# Mutations in a nanobody modeled against an Escherichia coli RHS repeat protein

The target is an RHS repeat domain-containing protein from Escherichia coli.

Target sequence: MGRKTAYEYNDEGDIWHVALPGGYSLYYDYNDAGQLTRLTLPGDQVWQWDYDDKGSMVCLTDPQGRKQQFSYCAQGDLLARIMPGGATWRWSHDAPGNRERSRNAAFLY

Starting nanobody, numbered sequentially along the chain: QVQLQESGGGLVQAGGSLRLSCAASGRTFNILNMGWFRQAPGTEREFVAAIFPIVDFTYYADSVKGRFTISIDKAKNTVYLQMNSLKPEDTAVYYCAAQSLTRGMKGYDYWGQGTQVTVSS

Modelled complex:
């Protein structure tokens, strides 16, 4: 039975497949720059990432095609997160590098 | 750009419980998932558990499923590993790791220093 967790790597050394207990799988896809563009979770739940020229993530697309958008200041700090319905979380900085949120965003999204 | 700090390791008797913590700091909004790995002397580092915060998806190695629980406190940027029904074979250095969306990342690119867990019989 496929009850072990196993990691498989492509020729570039990136994880492309994780075999989970119960016969489920995770699939990772990358762009030419080596950034994760697609994660396929069990049940064909596909998450997608888009990036700007500077390598920052600017769009996250959920399995239903709903999009979140992100913008950054010149220093690379997050400025805004725009939800699919248009609701916007903003971060203001009192000084360079400081962050203050108008609504809570999870530190991991 | 991300720093990970484990805590909560120690000595415990077989059958006992222990909770490990991993505090993340730095550019944590770039973290795709966080996981726990462990390594006993003379063995390869092995996967224990992982969590994808964006969808609350978790998964476990077969050897710990049903006994260990990974969880997250997003407000504190902290991931936990609750270890119940501990066995001597769980003895290892436990490492927190993070997989980032930052360019060129290959698997888990950020690692903590490790915390020793010792389970006596």
């Amino acid at each position: 039975m496929g009850r072990k967790t196993a990691y498989e790597y492509n020729d570039e050394g990136d994880i492309w497949h994780v075999a989970l207990p119960g016969g489920y799988s995770l699939y990772y896809d990358y762009n030419d720059a080596g950034q994760l563009t697609r994660l396929t979770l069990p049940g064909d739940q596909v998450w997608q990432w888009d990036y700007d020229d500077k390598g920052s993530m600017v769009c996250l697309t959920d399995p239903q095609g709903r999009k979140q958008q992100f913008s950054y200041c010149a220093q690379g700090d997050l400025l805004a997160r725009i939800m699919p319905g248009g609701a916007t979380w903003r971060w203001s900085h009192d000084a360079p590098g400081n962050r203050e949120r108008s609504r809570n965003a999870a530190f991991l999204y | 750009q991300v720093q990970l700090q484990e805590s909560g390791g120690g000595l415990v008797q077989a059958g006992g419980s222990l909770r490990l913590s991993c505090a993340a700091s730095g550019r944590t909004f770039n973290i795709l998932n966080m996981g726990w790995f462990r390594q006993a002397p003379g063995t390869e580092r092995e996967f224990v558990a992982a969590i994808f915060p964006i969808v609350d998806f978790t998964y476990y190695a077969d050897s710990v499923k049903g006994r260990f629980t990974i969880s997250i406190d997003k407000a504190k940027n902290t991931v936990y590993l609750q270890m119940n029904s501990l066995k001597p074979e769980d003895t290892a250095v436990y490492y927190c790791a993070a997989q980032s969306l930052t360019r060129g990342m290959k698997g888990y690119d950020y690692w903590g220093q490790g915390t020793q867990v010792t389970v006596s019989s």

All structures here are computer models of the nanobody with its target, and all outcomes are predicted from them, not measured.

1. Ser100Gly and Arg103Leu, both in CDR3, together leave the ranking about the same. Neither original residue has a steady contact with the target. Gly100 has none either, and Leu103 only grazes the target's Gln35. Elsewhere, the binder's Thr28 gains a hydrogen bond to the backbone of target Ala106, and its Lys74 meets target Tyr109, without a net benefit. The starting design is retained.

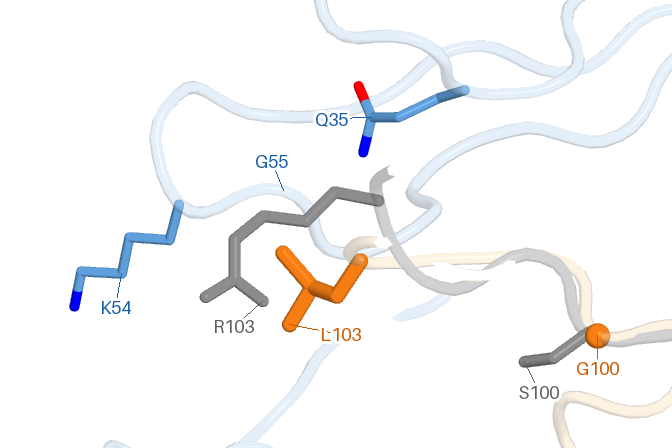
Arg103Leu and Ser100Gly near target Gln35, Lys54 and Gly55, with old side chains in gray, new ones in orange and target residues in blue. These views use one predicted model apiece and draw its polar contacts as dashes; a bond that most other predictions lack is treated as absent in the text.

2. Ile31Glu, in CDR1, ranks far lower and is not kept. Ile31 lies at the edge of the target's Leu108 and Tyr109. The variant cannot be placed reliably on the target, so its contacts are unknown. One possible cause is the cost of bringing a negative charge beside these largely nonpolar side chains.

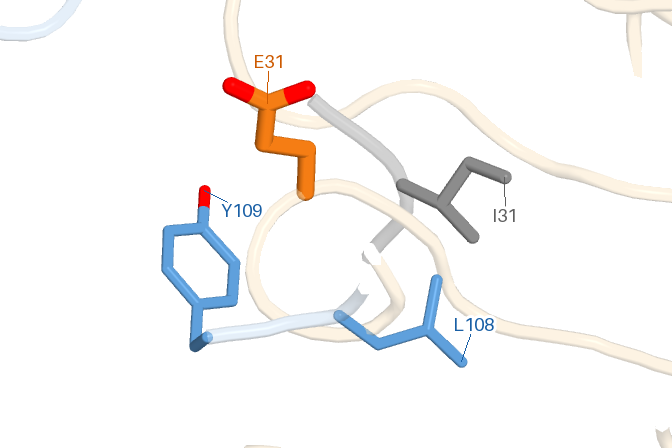
Ile31Glu beside target Leu108 and Tyr109, with the variant laid onto the earlier design's pose.

3. Ile54Gly, in CDR2, is predicted to be harmless, though no improvement. Ile54 rests against the target's Trp47 and Tyr109, which glycine hardly reaches. The binder also loses contact with target Leu108, but its Pro53 meets target Phe107, and its Phe29 and Gly104 form new backbone hydrogen bonds. These gains may offset the missing side chain. The starting design stays in place.

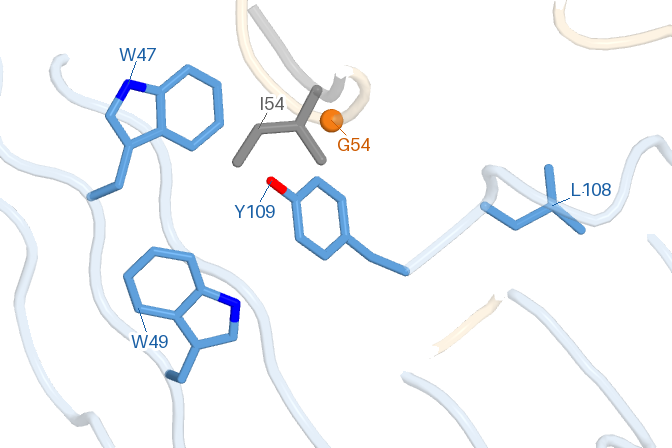
Ile54Gly with target Trp47, Trp49, Leu108 and Tyr109.

4. The variant with Leu32Trp in CDR1 and Arg103Thr in CDR3 is expected to be a weaker binder and is dropped. Leu32 sits against the target's Leu36 and Trp49, while Arg103 has no stable partner. An indole ring may be too large for the leucine's site, but the variant's modeled position is uncertain and the two mutations cannot be separated.

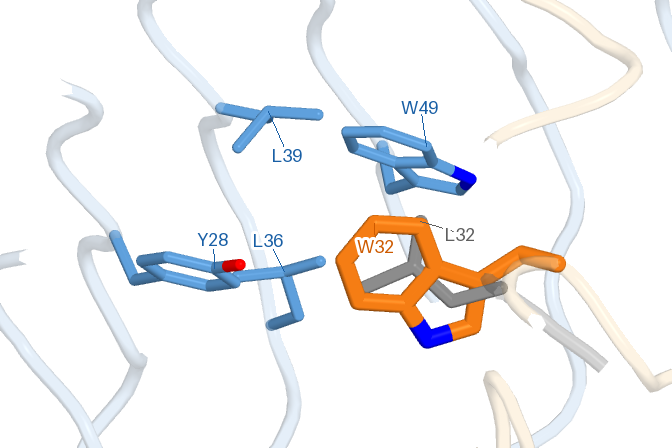
Leu32Trp with target Tyr28, Leu36, Leu39 and Trp49.

5. Asn33Thr in CDR1 and Met105Pro in CDR3 together give a predicted gain, and this variant becomes the best design so far. Asn33 only skims the target's Tyr28, and Met105 its Asp14 and Tyr30. Neither replacement makes a lasting contact. Elsewhere, the binder's Tyr59 gains a hydrogen bond to target Tyr7 and a contact with Val18. Binder Pro53 moves from target Leu108 to Phe107, while binder Val55 and Ile72 lose target Leu41 and Leu108, respectively. The benefit is probably indirect, perhaps through loop shape, and cannot be assigned to either mutation alone.

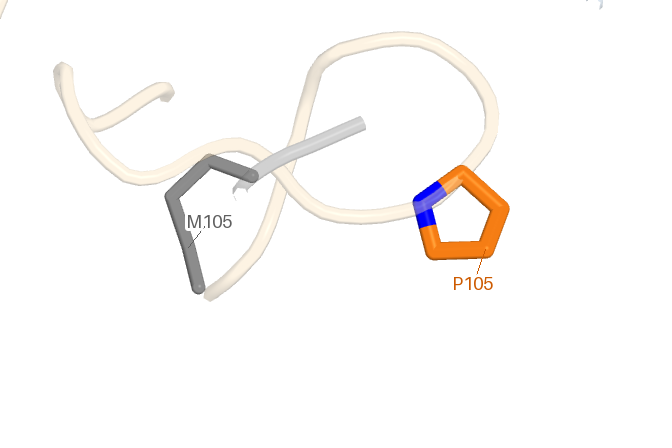
Met105Pro, with the old binder laid onto the new pose and no target residue close enough to be drawn.

6. Leu101Pro, in CDR3, ranks lower than the best design so far and is not adopted. Leu101 contacts the target's Trp49 and Met57. Proline keeps Trp49, exchanges Met57 for Leu36 and forms a backbone hydrogen bond with Leu36. However, the binder's Pro53 and Asn77 lose target Phe107 and Ala106, and its Arg103 loses a salt bridge that it makes with target Asp14 in the best design so far. The rigid ring may reshape the loop at a cost that the new hydrogen bond does not repay.

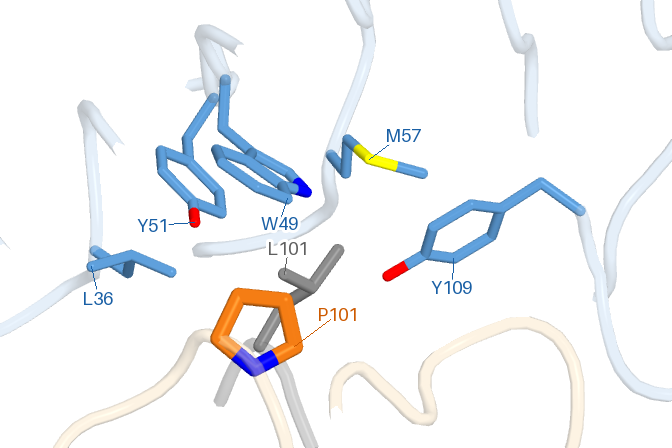
Leu101Pro with target Leu36, Trp49, Tyr51, Met57 and Tyr109.

7. Asn30Ser in CDR1, combined with Arg103Leu, makes no appreciable difference to the ranking. Binder position 30 has no steady contact before or after. Arg103 lies against the target's Asp14, Tyr30 and Gly34 and pairs with the charge of Asp14, whereas leucine lies against target Tyr28 and Tyr30. The binder's Asp62 also gains a contact with target Arg3. The salt bridge thus appears dispensable, at least when other contacts replace it. Neither mutation is carried forward.

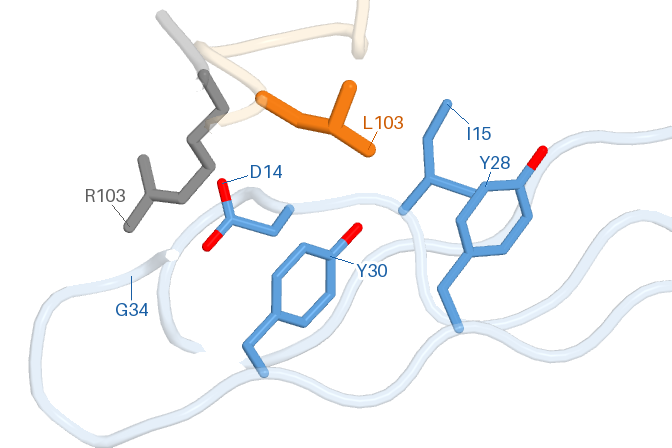
Arg103Leu with target Asp14, Ile15, Tyr28, Tyr30 and Gly34.

8. With Phe52Ile, in CDR2, the nanobody is predicted to bind more tightly, and the mutation is kept. Phe52 contacts the target's Leu26 and Leu39, and isoleucine retains only Leu39. The nearby binder residue Val55 regains its contact with target Leu41. A smaller side chain that is still hydrophobic may let CDR2 settle more closely onto this leucine-rich surface.

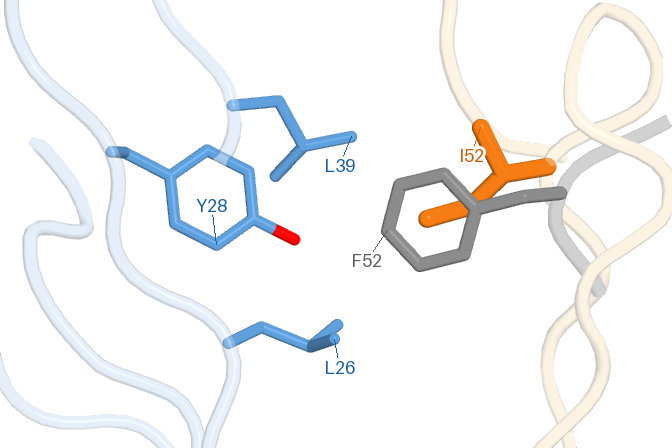
Phe52Ile with target Leu26, Tyr28 and Leu39.

9. Val55Trp, in CDR2, produces a large predicted loss and is discarded. Valine fits against the target's Leu41 and Trp47. Tryptophan keeps Leu41 but reaches Gln45 in place of Trp47, and the adjacent binder residue Ile54 shifts from target Leu60 to Trp49. The bulky ring probably lacks room and displaces the loop.

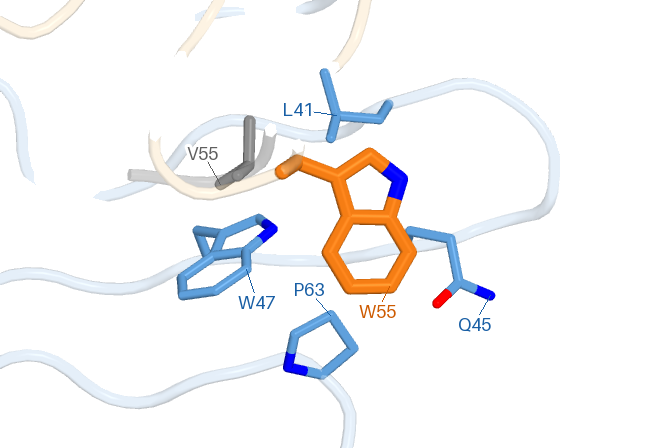
Val55Trp with target Leu41, Gln45, Trp47 and Pro63.

10. Gly104Asp, in CDR3, is predicted to be harmful and is left out. Gly104 makes only slight contact with the target's Asp14, and the new aspartate has no steady partner. The contacts do not explain the result, although repulsion between the aspartates or loss of glycine's backbone freedom could contribute.

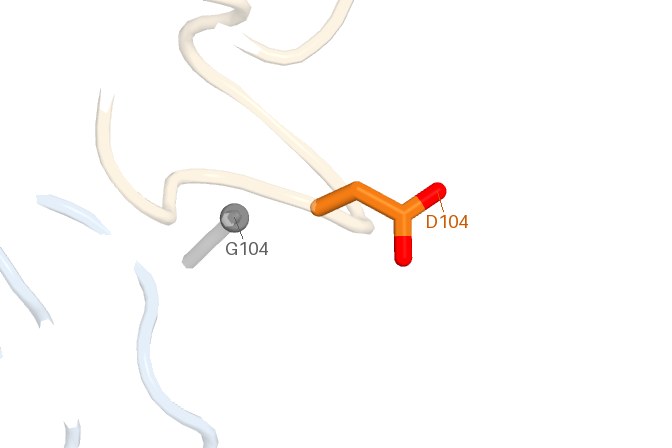
Gly104Asp, with the old binder laid onto the new pose and no target residue near enough to be shown.

11. Phe57Thr, in CDR2, ranks far lower, so phenylalanine stays. Its ring covers a hydrophobic patch formed by the target's Leu20, Leu26, Leu41 and Pro42, of which threonine only brushes Leu41. The binder's Leu32 gains target Tyr28, but its Phe29 and Ile52 lose target Tyr72 and Leu39, and a salt bridge between binder Arg27 and target Asp77 breaks. Changes this widespread suggest that the ring helps seat the whole nanobody.

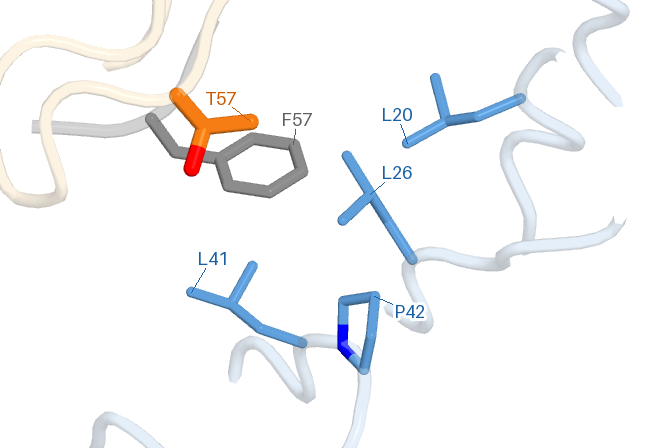
Phe57Thr with target Leu20, Leu26, Leu41 and Pro42.

12. The Val55Phe variant is expected to be a much weaker binder and is not kept. Phenylalanine preserves valine's contacts with the target's Leu41 and Trp47 and adds Leu39. At the same time, the binder's Ile52 loses Leu39 and its Leu32 loses target Leu36. As with tryptophan, a large ring here seems to crowd other binder residues away from their partners.

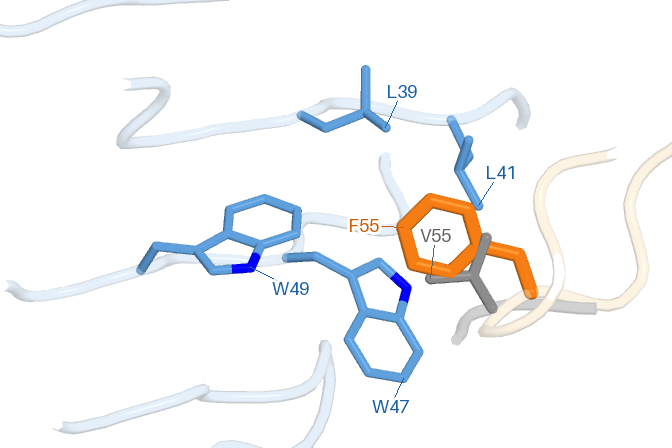
Val55Phe with target Leu39, Leu41, Trp47 and Trp49.

13. Tyr59Asn, in CDR2, is predicted to bind far more weakly and is set aside. Tyr59 spans the target's Thr5, Tyr7, Val18, Leu20 and Leu26 and hydrogen-bonds to Tyr7. Asparagine keeps only a marginal contact with Thr5. The backbone of binder Tyr60 loses its hydrogen bond to Thr5, and binder Phe29 and Ile52 lose target Phe70 and Leu39. A short amide apparently cannot replace a ring that both covers nonpolar surface and positions a hydroxyl group.

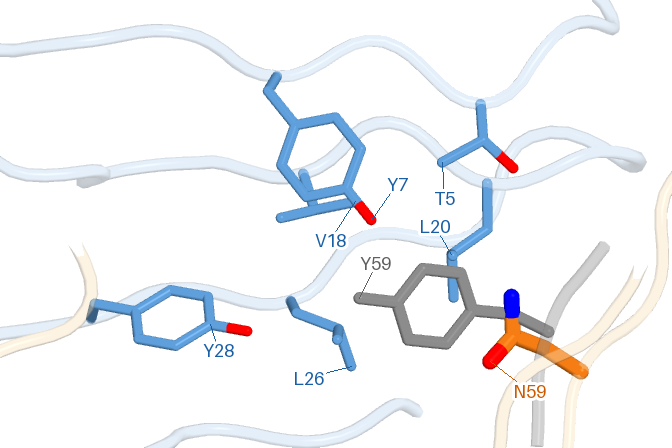
Tyr59Asn with target Thr5, Tyr7, Val18, Leu20, Leu26 and Tyr28.

14. Val55Ala ranks higher and becomes the best design so far. Alanine keeps the contact with the target's Trp47 and gives up Leu41, with no other contact changes, so added contact does not account for the gain. Together with the losses for tryptophan and phenylalanine, the result suggests a tight site where a methyl group fits more easily than valine's branched side chain.

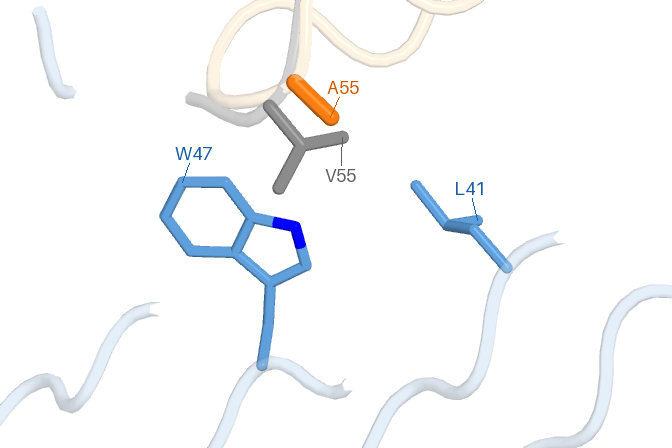
Val55Ala with target Leu41 and Trp47.

15. Phe29Gln in CDR1 and Pro53Lys in CDR2 together give a predicted loss and are not retained. Phe29 rests against the target's Tyr72, and Pro53 against its Phe107. Glutamine makes only faint contact with target Ala106 and Tyr109, and lysine has no stable contact. The binder's Ile31, Met34 and Ile72 also lose Phe107. The hydrophobic cluster around that target ring appears to come apart, but either mutation could be responsible.

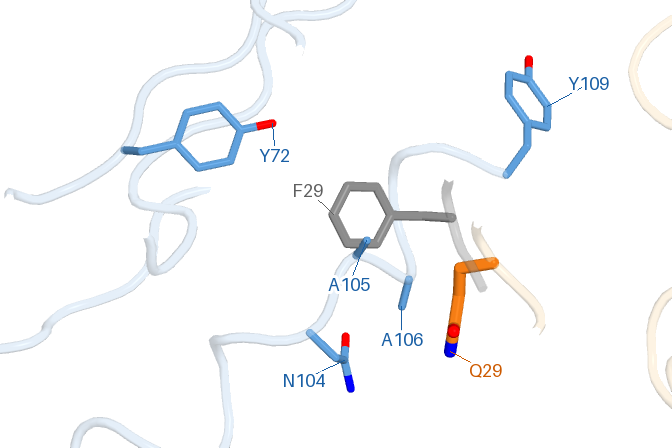
Phe29Gln with target Tyr72, Asn104, Ala105, Ala106 and Tyr109.

16. Ile52Thr is predicted to be very harmful, and isoleucine is retained. Ile52 sits against the target's Leu39, which threonine scarcely reaches. The binder's Tyr59 loses its contact with target Thr5 and its hydrogen bond to Tyr7. In exchange, binder Phe29 meets target Tyr109, and binder Leu101 forms a backbone hydrogen bond with target Leu36. Although isoleucine outranks the larger phenylalanine, threonine is probably too short and too polar for this site.

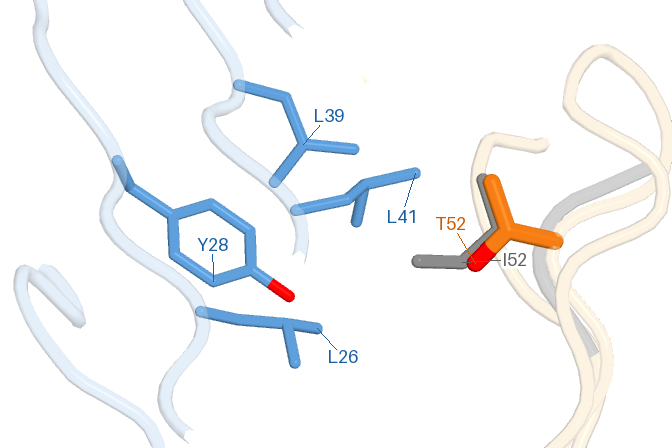
Ile52Thr with target Leu26, Tyr28, Leu39 and Leu41.

17. Tyr59Arg, together with Gly107Arg in CDR3, ranks far lower and is not kept. Arg59 only grazes the target's Tyr7 and Leu20, giving up tyrosine's broad coverage and hydrogen bond. Gly107 lightly touches target Ile15, while Arg107 has no steady contact. In the binder's framework, Phe47 loses target Thr5 and Tyr7, and Tyr60 loses its backbone hydrogen bond to Thr5. The Tyr59Asn result makes removal of the tyrosine a likely cause, although Gly107Arg may contribute.

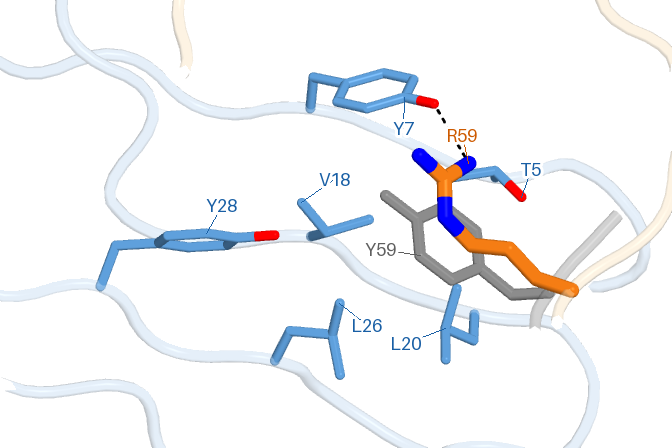
Tyr59Arg with target Thr5, Tyr7, Val18, Leu20, Leu26 and Tyr28.

The best design overall is variant 14, which carries Asn33Thr, Phe52Ile, Val55Ala and Met105Pro. It ranks far higher than the starting nanobody, and its interface is modeled with confidence.

Final sequence: QVQLQESGGGLVQAGGSLRLSCAASGRTFNILTMGWFRQAPGTEREFVAAIIPIADFTYYADSVKGRFTISIDKAKNTVYLQMNSLKPEDTAVYYCAAQSLTRGPKGYDYWGQGTQVTVSS

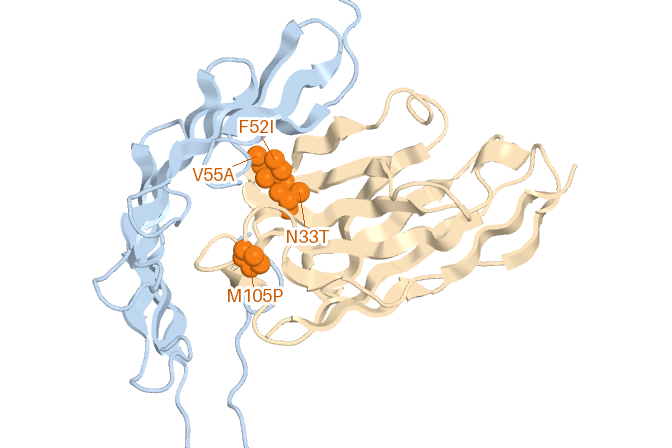
The whole final complex, with the target in pale blue, the binder in pale orange and the side chains that differ from the start as orange spheres.

Against this target, the predictions favor a mainly hydrophobic interface centered on CDR2. They favor aromatic rings at binder positions 57 and 59: phenylalanine over the target's Leu20, Leu26, Leu41 and Pro42, and tyrosine across the neighboring surface with a hydrogen bond to target Tyr7. Position 52 does best with a medium-sized aliphatic side chain against target Leu39, and position 55 with a small one against target Trp47.

Around this core, the favored design holds the target's Phe107 with binder Ile31, Met34, Pro53 and Ile72. It also places binder Phe29 against target Tyr72, and binder Leu32 and Leu101 against target Leu36 and Trp49. Several of these binder residues are tested only in pairs or not at all, so their individual importance is less certain. Thr33 and Pro105 are favored as a pair, while positions 54 and 103 appear tolerant in the backgrounds tested.

The predictions argue against large rings at binder position 55, small polar side chains at 52, 57 and 59, proline at 101, and acidic residues at 104 and, with less structural certainty, 31. An added contact is not favored when it comes at the expense of the surrounding fit.